# A helical minibinder against an ESAT-6-like protein

The target, an ESAT-6-like protein from Streptosporangiales: MSNSLLGGDPAEMQSMAAQFSQQADQVRTTMANLDREAAKVGTAWTGPGAQRFHDAWQSYRAAFQRMAEELNEASRVITTYRGNIESATR

The 63-residue starting binder: MEELKKTFRKLAKHYQGEADNAQDLYDELKASPMATELMVEIVAIIKQIFLDIVAVFKNFLAQ

Folding the sequences together gives this model.
Amino acid sequence: MSNSLLGGDPAEMQSMAAQFSQQADQVRTTMANLDREAAKVGTAWTGPGAQRFHDAWQSYRAAFQRMAEELNEASRVITTYRGNIESATR
Amino acid sequence: MEELKKTFRKLAKHYQGEADNAQDLYDELKASPMATELMVEIVAIIKQIFLDIVAVFKNFLAQ
């Protein structure tokens, strides 16, 4: 009976950790693109709809920054767990 | 590891909630005569970001 809580292959775990890190990079890149586009909303349109959108965008922007941090942390945690598994199998 | 999976399930649920909130904003903007197509397109991308993140966490959980 395996003592692994994940039951996974270390190579698969390494691939999963990379997916989290790659997603964090994608979030940051998309954030930068959306910052440029959202700025156009503020200059091209005014009124309650524009203000509502701008307020929501600031909230989502903060959420994306936290999300990128959480994804990188998830990648580090998975990588640490994989290392512990590899050490224990010696 | 069970604590890690518990955390990832909470994060997936949280970001699914964010995707649902973004859908609500999308619907609100689509119904508004004052909203521009640029606003609608940006919110659609925001929703997809949240859904992509949910998928990454769920993929890990599914093994």
């Amino acid at each position: 009976m395996s003592n692994s809580l994940l039951g996974g292959d270390p190579a698969e775990m390494q691939s999963m950790a990379a997916q989290f890190s790659q997603q964090a990079d994608q979030v940051r890149t998309t954030m930068a693109n959306l910052d440029r586009e959202a700025a156009k909303v503020g200059t091209a349109w005014t009124g309650p709809g524009a203000q509502r959108f701008h307020d929501a965008w600031q909230s989502y922007r903060a959420a994306f920054q936290r999300m990128a941090e959480e994804l990188n942390e998830a990648s580090r945690v998975i990588t640490t767990y994989r290392g512990n598994i590899e050490s224990a199998t010696r | 590891m069970e604590e890690l999976k518990k955390t990832f399930r909470k994060l997936a649920k949280h970001y699914q909630g964010e995707a649902d909130n973004a859908q609500d904003l999308y619907d609100e903007l689509k119904a508004s005569p004052m909203a521009t197509e640029l606003m609608v397109e940006i919110v659609a991308i925001i929703k997809q970001i949240f859904l992509d993140i949910v998928a990454v966490f769920k993929n890990f959980l599914a093994q």

All structures and binding outcomes here were predicted by computation, and none came from an assay.

The site ran along the target's helices, from M16, F20 and I78 at one end, through Y60, F64 and M67, to V41, F53 and the loop residue W45 at the other. The binder laid its second helix along this largely hydrophobic strip. Its first helix added nonpolar contacts, hydrogen bonds to target E70 and Y60, and a salt bridge to target R52. Each design was compared with the current lead, initially the starting binder.

## Along the hydrophobic strip

With F8→Y/I45→F/F60→I/Q63→Y introduced, the predicted verdict was impaired binding. Binder F8 and F60 had both rested against target F20 and I78, whereas Y8 kept only target A74, and I60 only target F20. Binder F45 added target T30, Y63 found no steady partner, and the backbone hydrogen bond from A22 to target Y60 disappeared. Thinner packing may have mattered, but no swap was tested alone, and none was kept.

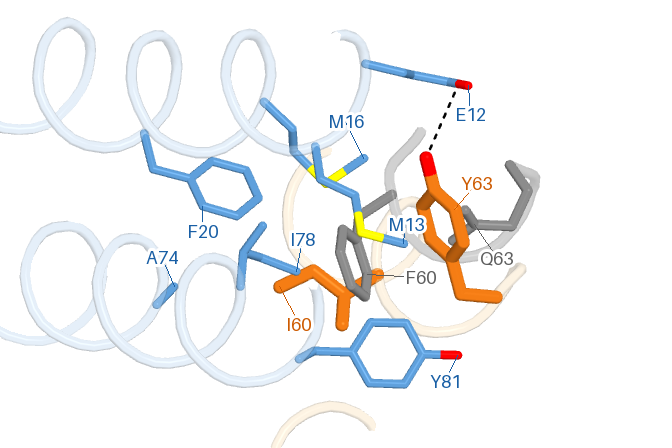
F60→I/Q63→Y near target M16, F20 and I78, with old side chains gray, new ones orange and target residues blue. Here and below, any dashes link polar atoms that lie close in one sampled model; only those that persist from model to model count as bonds in the text.

Here is what I42→N did: it sharply lowered predicted affinity. Binder I42 had nestled among target L34, E37, A38 and F53, and the variant could not be placed reliably on the target. Burying a polar amide in that mostly nonpolar pocket was probably costly, and I42 stayed.

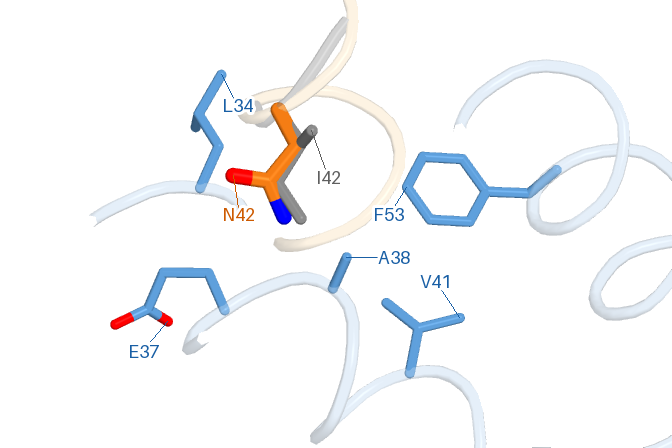
I42→N, laid onto the earlier design's pose, among target L34, E37, A38 and F53.

Next came M39→I/N59→D, and computed affinity worsened greatly. Binder M39 had touched target V41, W45 and F53, while N59 had hydrogen-bonded to target Q19. No dependable arrangement emerged for this rejected design, so the fault could have lain with the branched isoleucine, the new negative charge or both.

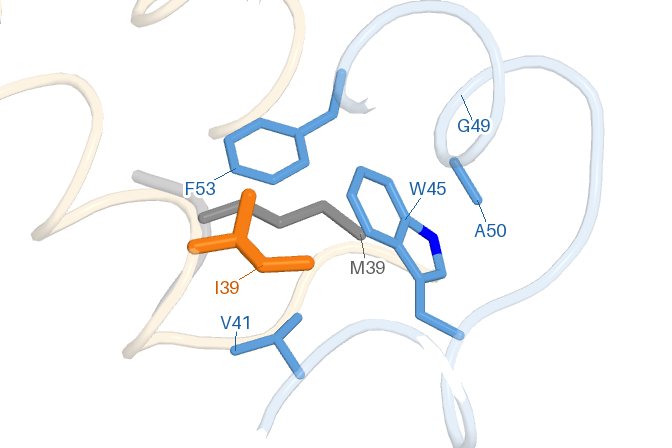
M39→I beside target V41, W45 and F53.

For I49→M, modelled binding was on a par with the current lead, which stayed in place. Isoleucine had contacted target T30, F64 and M67. The longer methionine gave up M67 and reached target Q26 and V27, apparently an even trade.

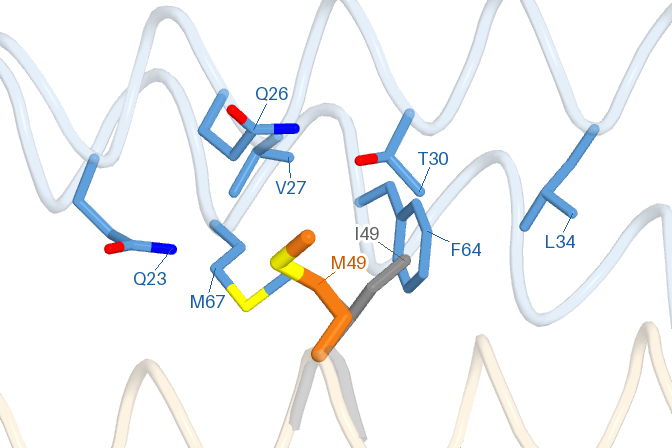
I49→M among target Q26, V27, T30, F64 and M67.

## Around target M16, F20 and Q23

By the model's reckoning, F57→Y/Q63→M was a stronger binder, and it became the current lead. Binder Y57 preserved the ring contacts with target F20 and L71. Where Q63 had only grazed target E12 and M16, M63 settled against both, although binder A22 lost its hydrogen bond to target Y60. Extra nonpolar packing at the terminus was a plausible explanation, but either swap could have contributed.

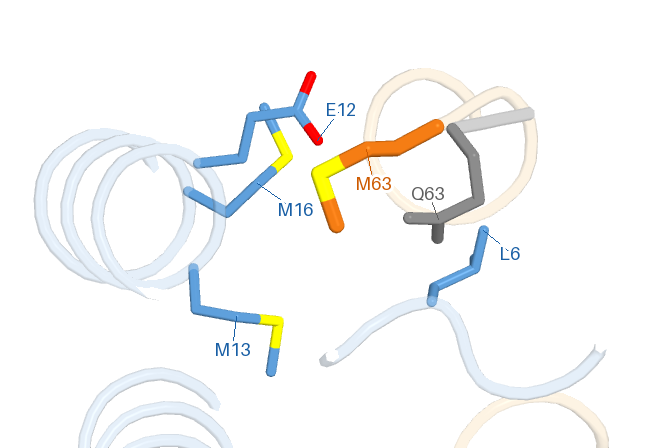
Q63→M beside target E12 and M16.

Once D52→Y was introduced, the forecast was severely impaired binding, and the swap was dropped. Binder D52 had merely brushed target Q23. Tyrosine pressed against target F20 and Q23, while binder I53 and V56 lost Q23 and binder L38 lost target K40. The large ring seemed to gain its contacts by displacing existing ones.

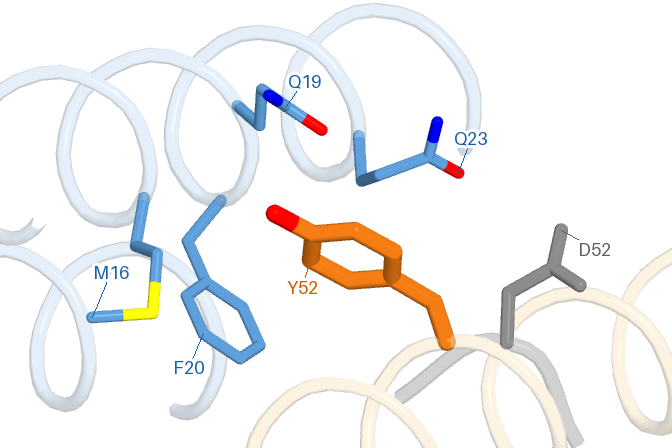
D52→Y near target F20 and Q23, with the old binder laid onto the new pose.

## The flanks at target F53 and Q23

What L25→Y did was raise predicted affinity, and it was carried forward. Leucine had hardly reached target R52, A56 and Y60, whereas tyrosine lay against target F53. Binder M34 picked up target W45, while binder V43 lost F53. The longer aromatic side chain probably bridged a gap that leucine had left open.

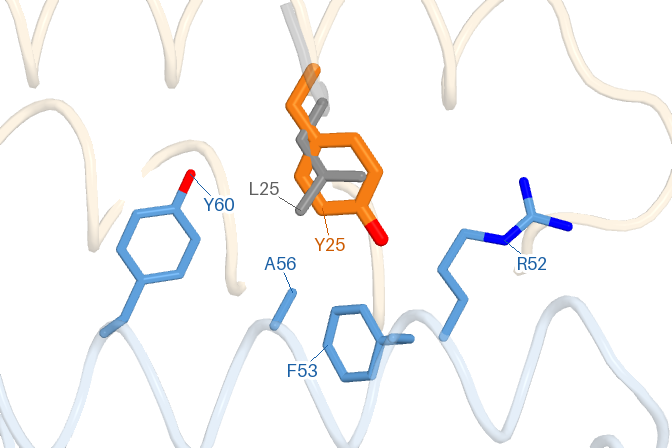
L25→Y near target R52, F53, A56 and Y60.

D52→N followed, and computed affinity was maintained, leaving the current lead unchanged. Asparagine made no lasting contact, and binder I53 again lost target Q23. Since removing the charge was tolerated, tyrosine's bulk looked the likelier cause of the earlier loss at this position.

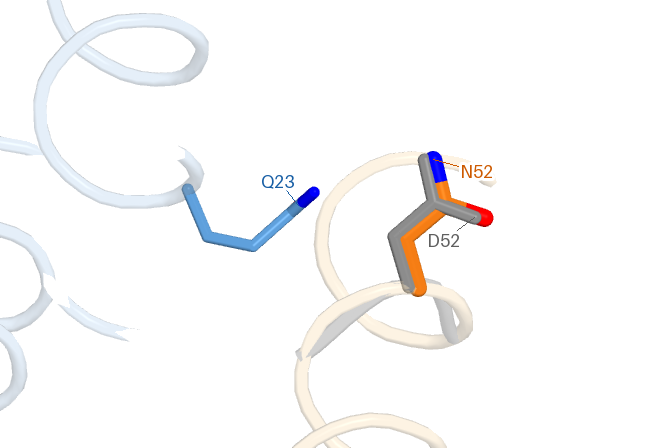
D52→N beside target Q23.

## Around target M67 and L71

When K5→R/F8→A/I49→T/I53→S was examined, the result was a predicted gain, and all four swaps entered the current lead. Binder S53 replaced packing against target Q23 with a hydrogen bond and still touched target M67. Binder T49 kept target F64 but lost T30, and position 5 remained out of steady contact.

Binder A8 gave up target F20, A74 and I78, but binder L4 took up the latter two and L11 met target E70. Smaller side chains may have let the helices settle differently, with serine's hydroxyl suiting the glutamine amide, though the gain could be assigned only to the whole set.

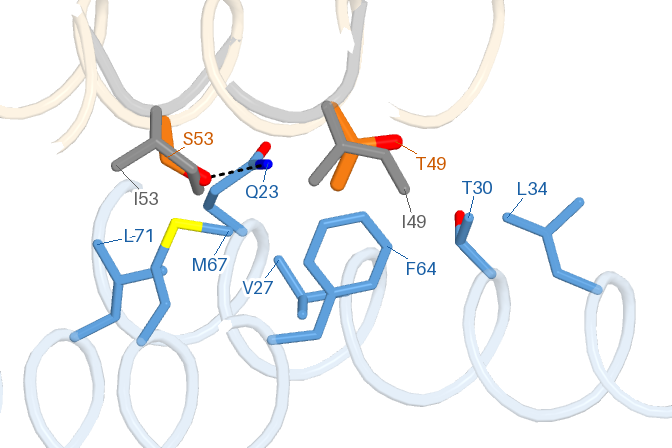
I49→T/I53→S near target Q23, T30, F64 and M67.

The model rated Y57→W as good a binder as the current lead. Tryptophan retained target F20 and L71 and added E70 and A74, while binder Y15 gained a hydrogen bond to the backbone of target M67. The larger ring fitted without evident benefit, so Y57 stayed.

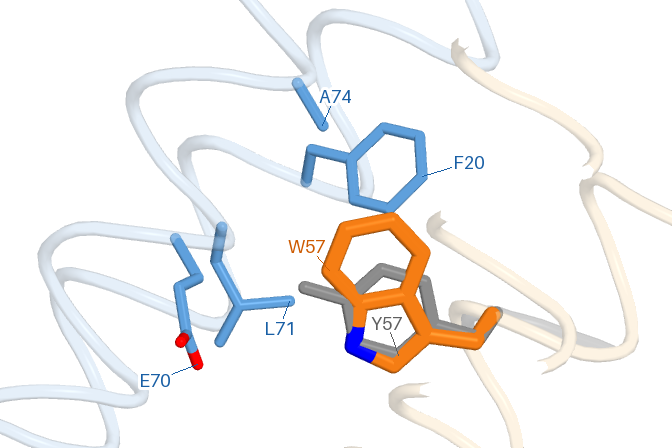
Y57→W among target F20, E70, L71 and A74.

## The edge along target Y60 and E70

With N21→H/M34→E in place, the computed verdict was no change. Binder H21 turned a glancing contact with target Y60 into a hydrogen bond, and Y15 bonded to the backbone of target M67, but E34 lost methionine's contact with target W45. These effects may have cancelled, or each may have been small. Neither swap was kept.

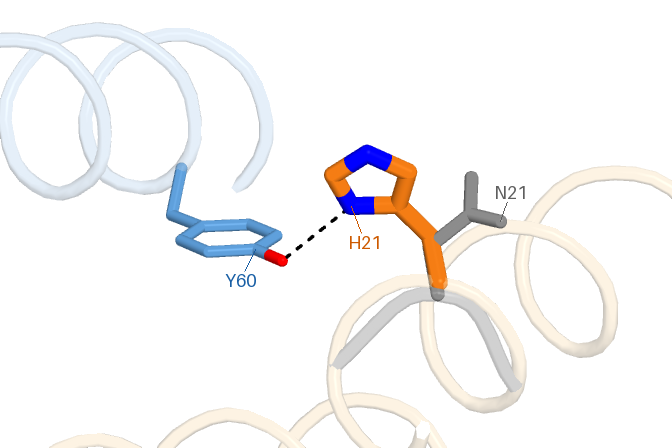
N21→H beside target Y60.

L11→Y/E18→D left predicted affinity where it was, and the pair was set aside. Binder Y11 leaned on target E70 as leucine had, and D18, like glutamate, scarcely met target Y60 and A63. The hydrogen bond from binder A22 to target Y60, present again in the current lead, was lost at no apparent cost.

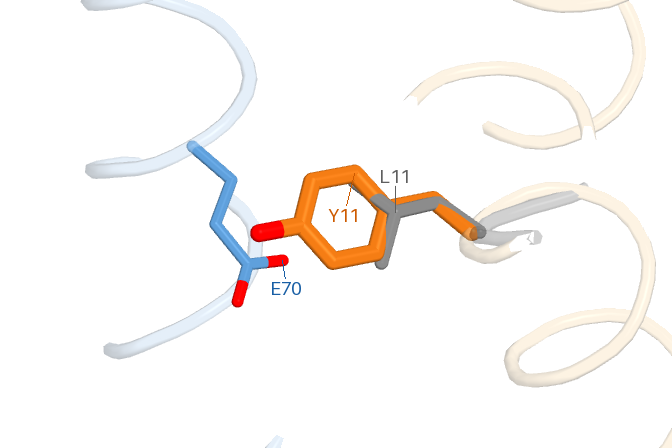
L11→Y beside target E70.

## Around target F53 and W57

Next was M1→E/E28→G/I42→F/I46→Y, for which expected affinity fell steeply. Binder F42 added target W57 and Y46 added target L34, each retaining the old partners. However, G28 lost the salt bridge to target R52, E1 nearly let go of target Y81, and binder A22 and M34 no longer packed against target Y60 and W45, respectively. Crowding by the rings, the missing charge pair or both could have been responsible, and the set was discarded.

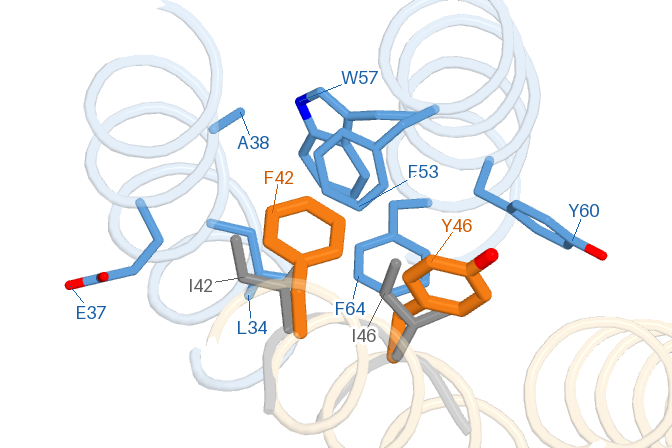
I42→F/I46→Y among target L34, F53, W57, Y60 and F64.

For M39→H, predicted binding came out level with the current lead, which kept its methionine. Histidine touched the same target V41, W45 and F53. Nearby, binder L29 gained target F53 and A35 gained target W45, while I42 lost target A38, suggesting that small adjustments could accommodate a flat, polar ring.

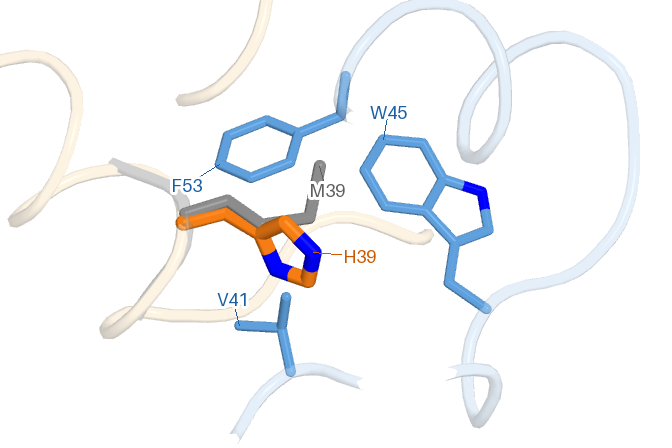
M39→H against target V41, W45 and F53.

## The rim at target Q19, W45 and Y60

As the model judged it, V40→L/N59→K bound about as well as the current lead and did not replace it. Binder position 40 had no stable contact before or after. K59 preserved asparagine's contact with target M16 and hydrogen bond to target Q19, and also packed against Q19, so lysine appeared able to do the same job.

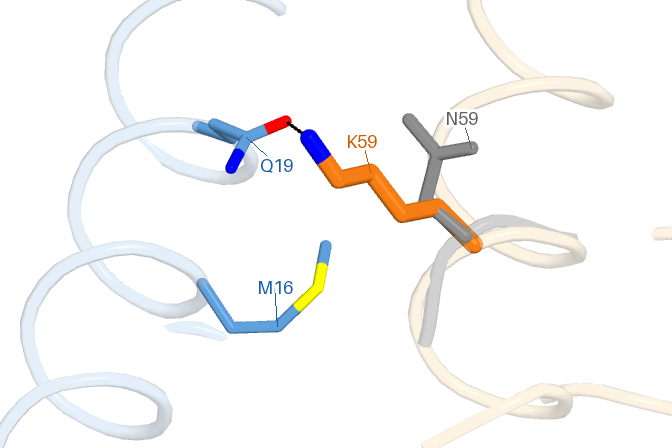
N59→K beside target M16 and Q19.

Introducing N21→D/M34→D/M39→E/I45→A brought no predicted change in binding, and the set was not adopted. Binder D34 and E39 both lost target W45, though E39 held on to target V41 and F53. Binder A45 still reached target L34, and D21 stayed marginal beside target Y60. Glutamate's methylene groups may have stood in for part of methionine's chain.

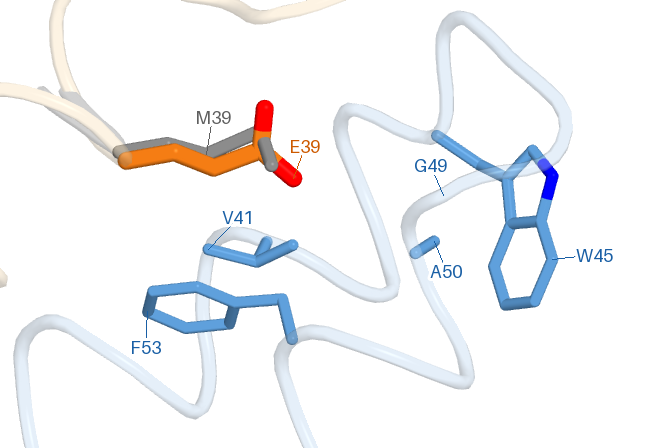
M39→E near target V41, W45 and F53.

E18→M/M34→D kept modelled affinity unchanged, and the current lead stood. Binder M18 lay against target Y60 and A63, which glutamate had only skimmed, and this time D34 retained target W45. The contacts did not explain why the added packing brought no gain.

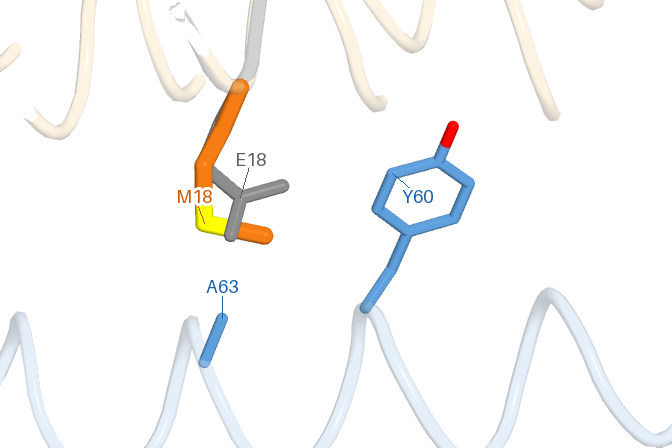
E18→M beside target Y60 and A63.

## The whole interface

The best design carried K5→R/F8→A/L25→Y/I49→T/I53→S/F57→Y/Q63→M and was predicted to bind far better than the start.

Its sequence: MEELRKTARKLAKHYQGEADNAQDYYDELKASPMATELMVEIVAIIKQTFLDSVAVYKNFLAM

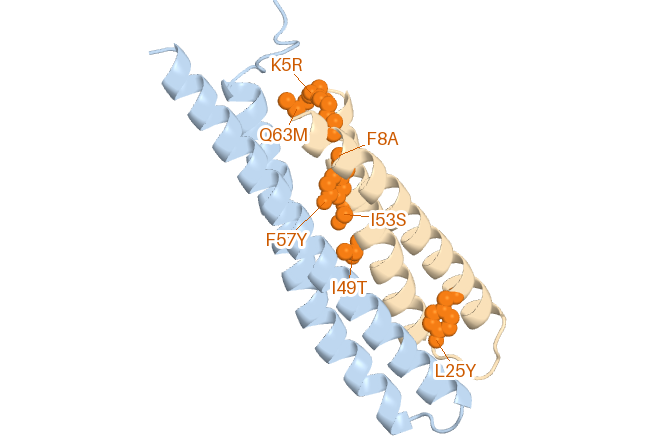
The final complex, with the target pale blue, the binder pale orange and side chains that differ from the start as orange spheres.

The predictions favored a nonpolar spine on the binder's second helix. I42 sat between target L34 and F53, I46 and F50 covered target Y60 and F64, and aromatic residues at 57 and 60 met target F20. Tyrosine at binder position 25, facing target F53, was the only gain traced to a single swap. Methionine at 63 was favored together with Y57, as were small residues at 8, 49 and 53 together with R5, including a serine bonded to target Q23.

Binder positions 18, 21, 34 and 45 accepted varied chemistry, and 39 tolerated histidine or glutamate. The predictions argued against polar asparagine at 42 and a bulky ring at 52. Less certainly, because the swaps came in groups, they disfavored shrinking F60, pairing I39 with D59, and enlarging 42 and 46 while removing the E28 salt bridge to target R52. Throughout, predicted binding seemed to depend more on how side chains fitted together than on how many target residues they touched.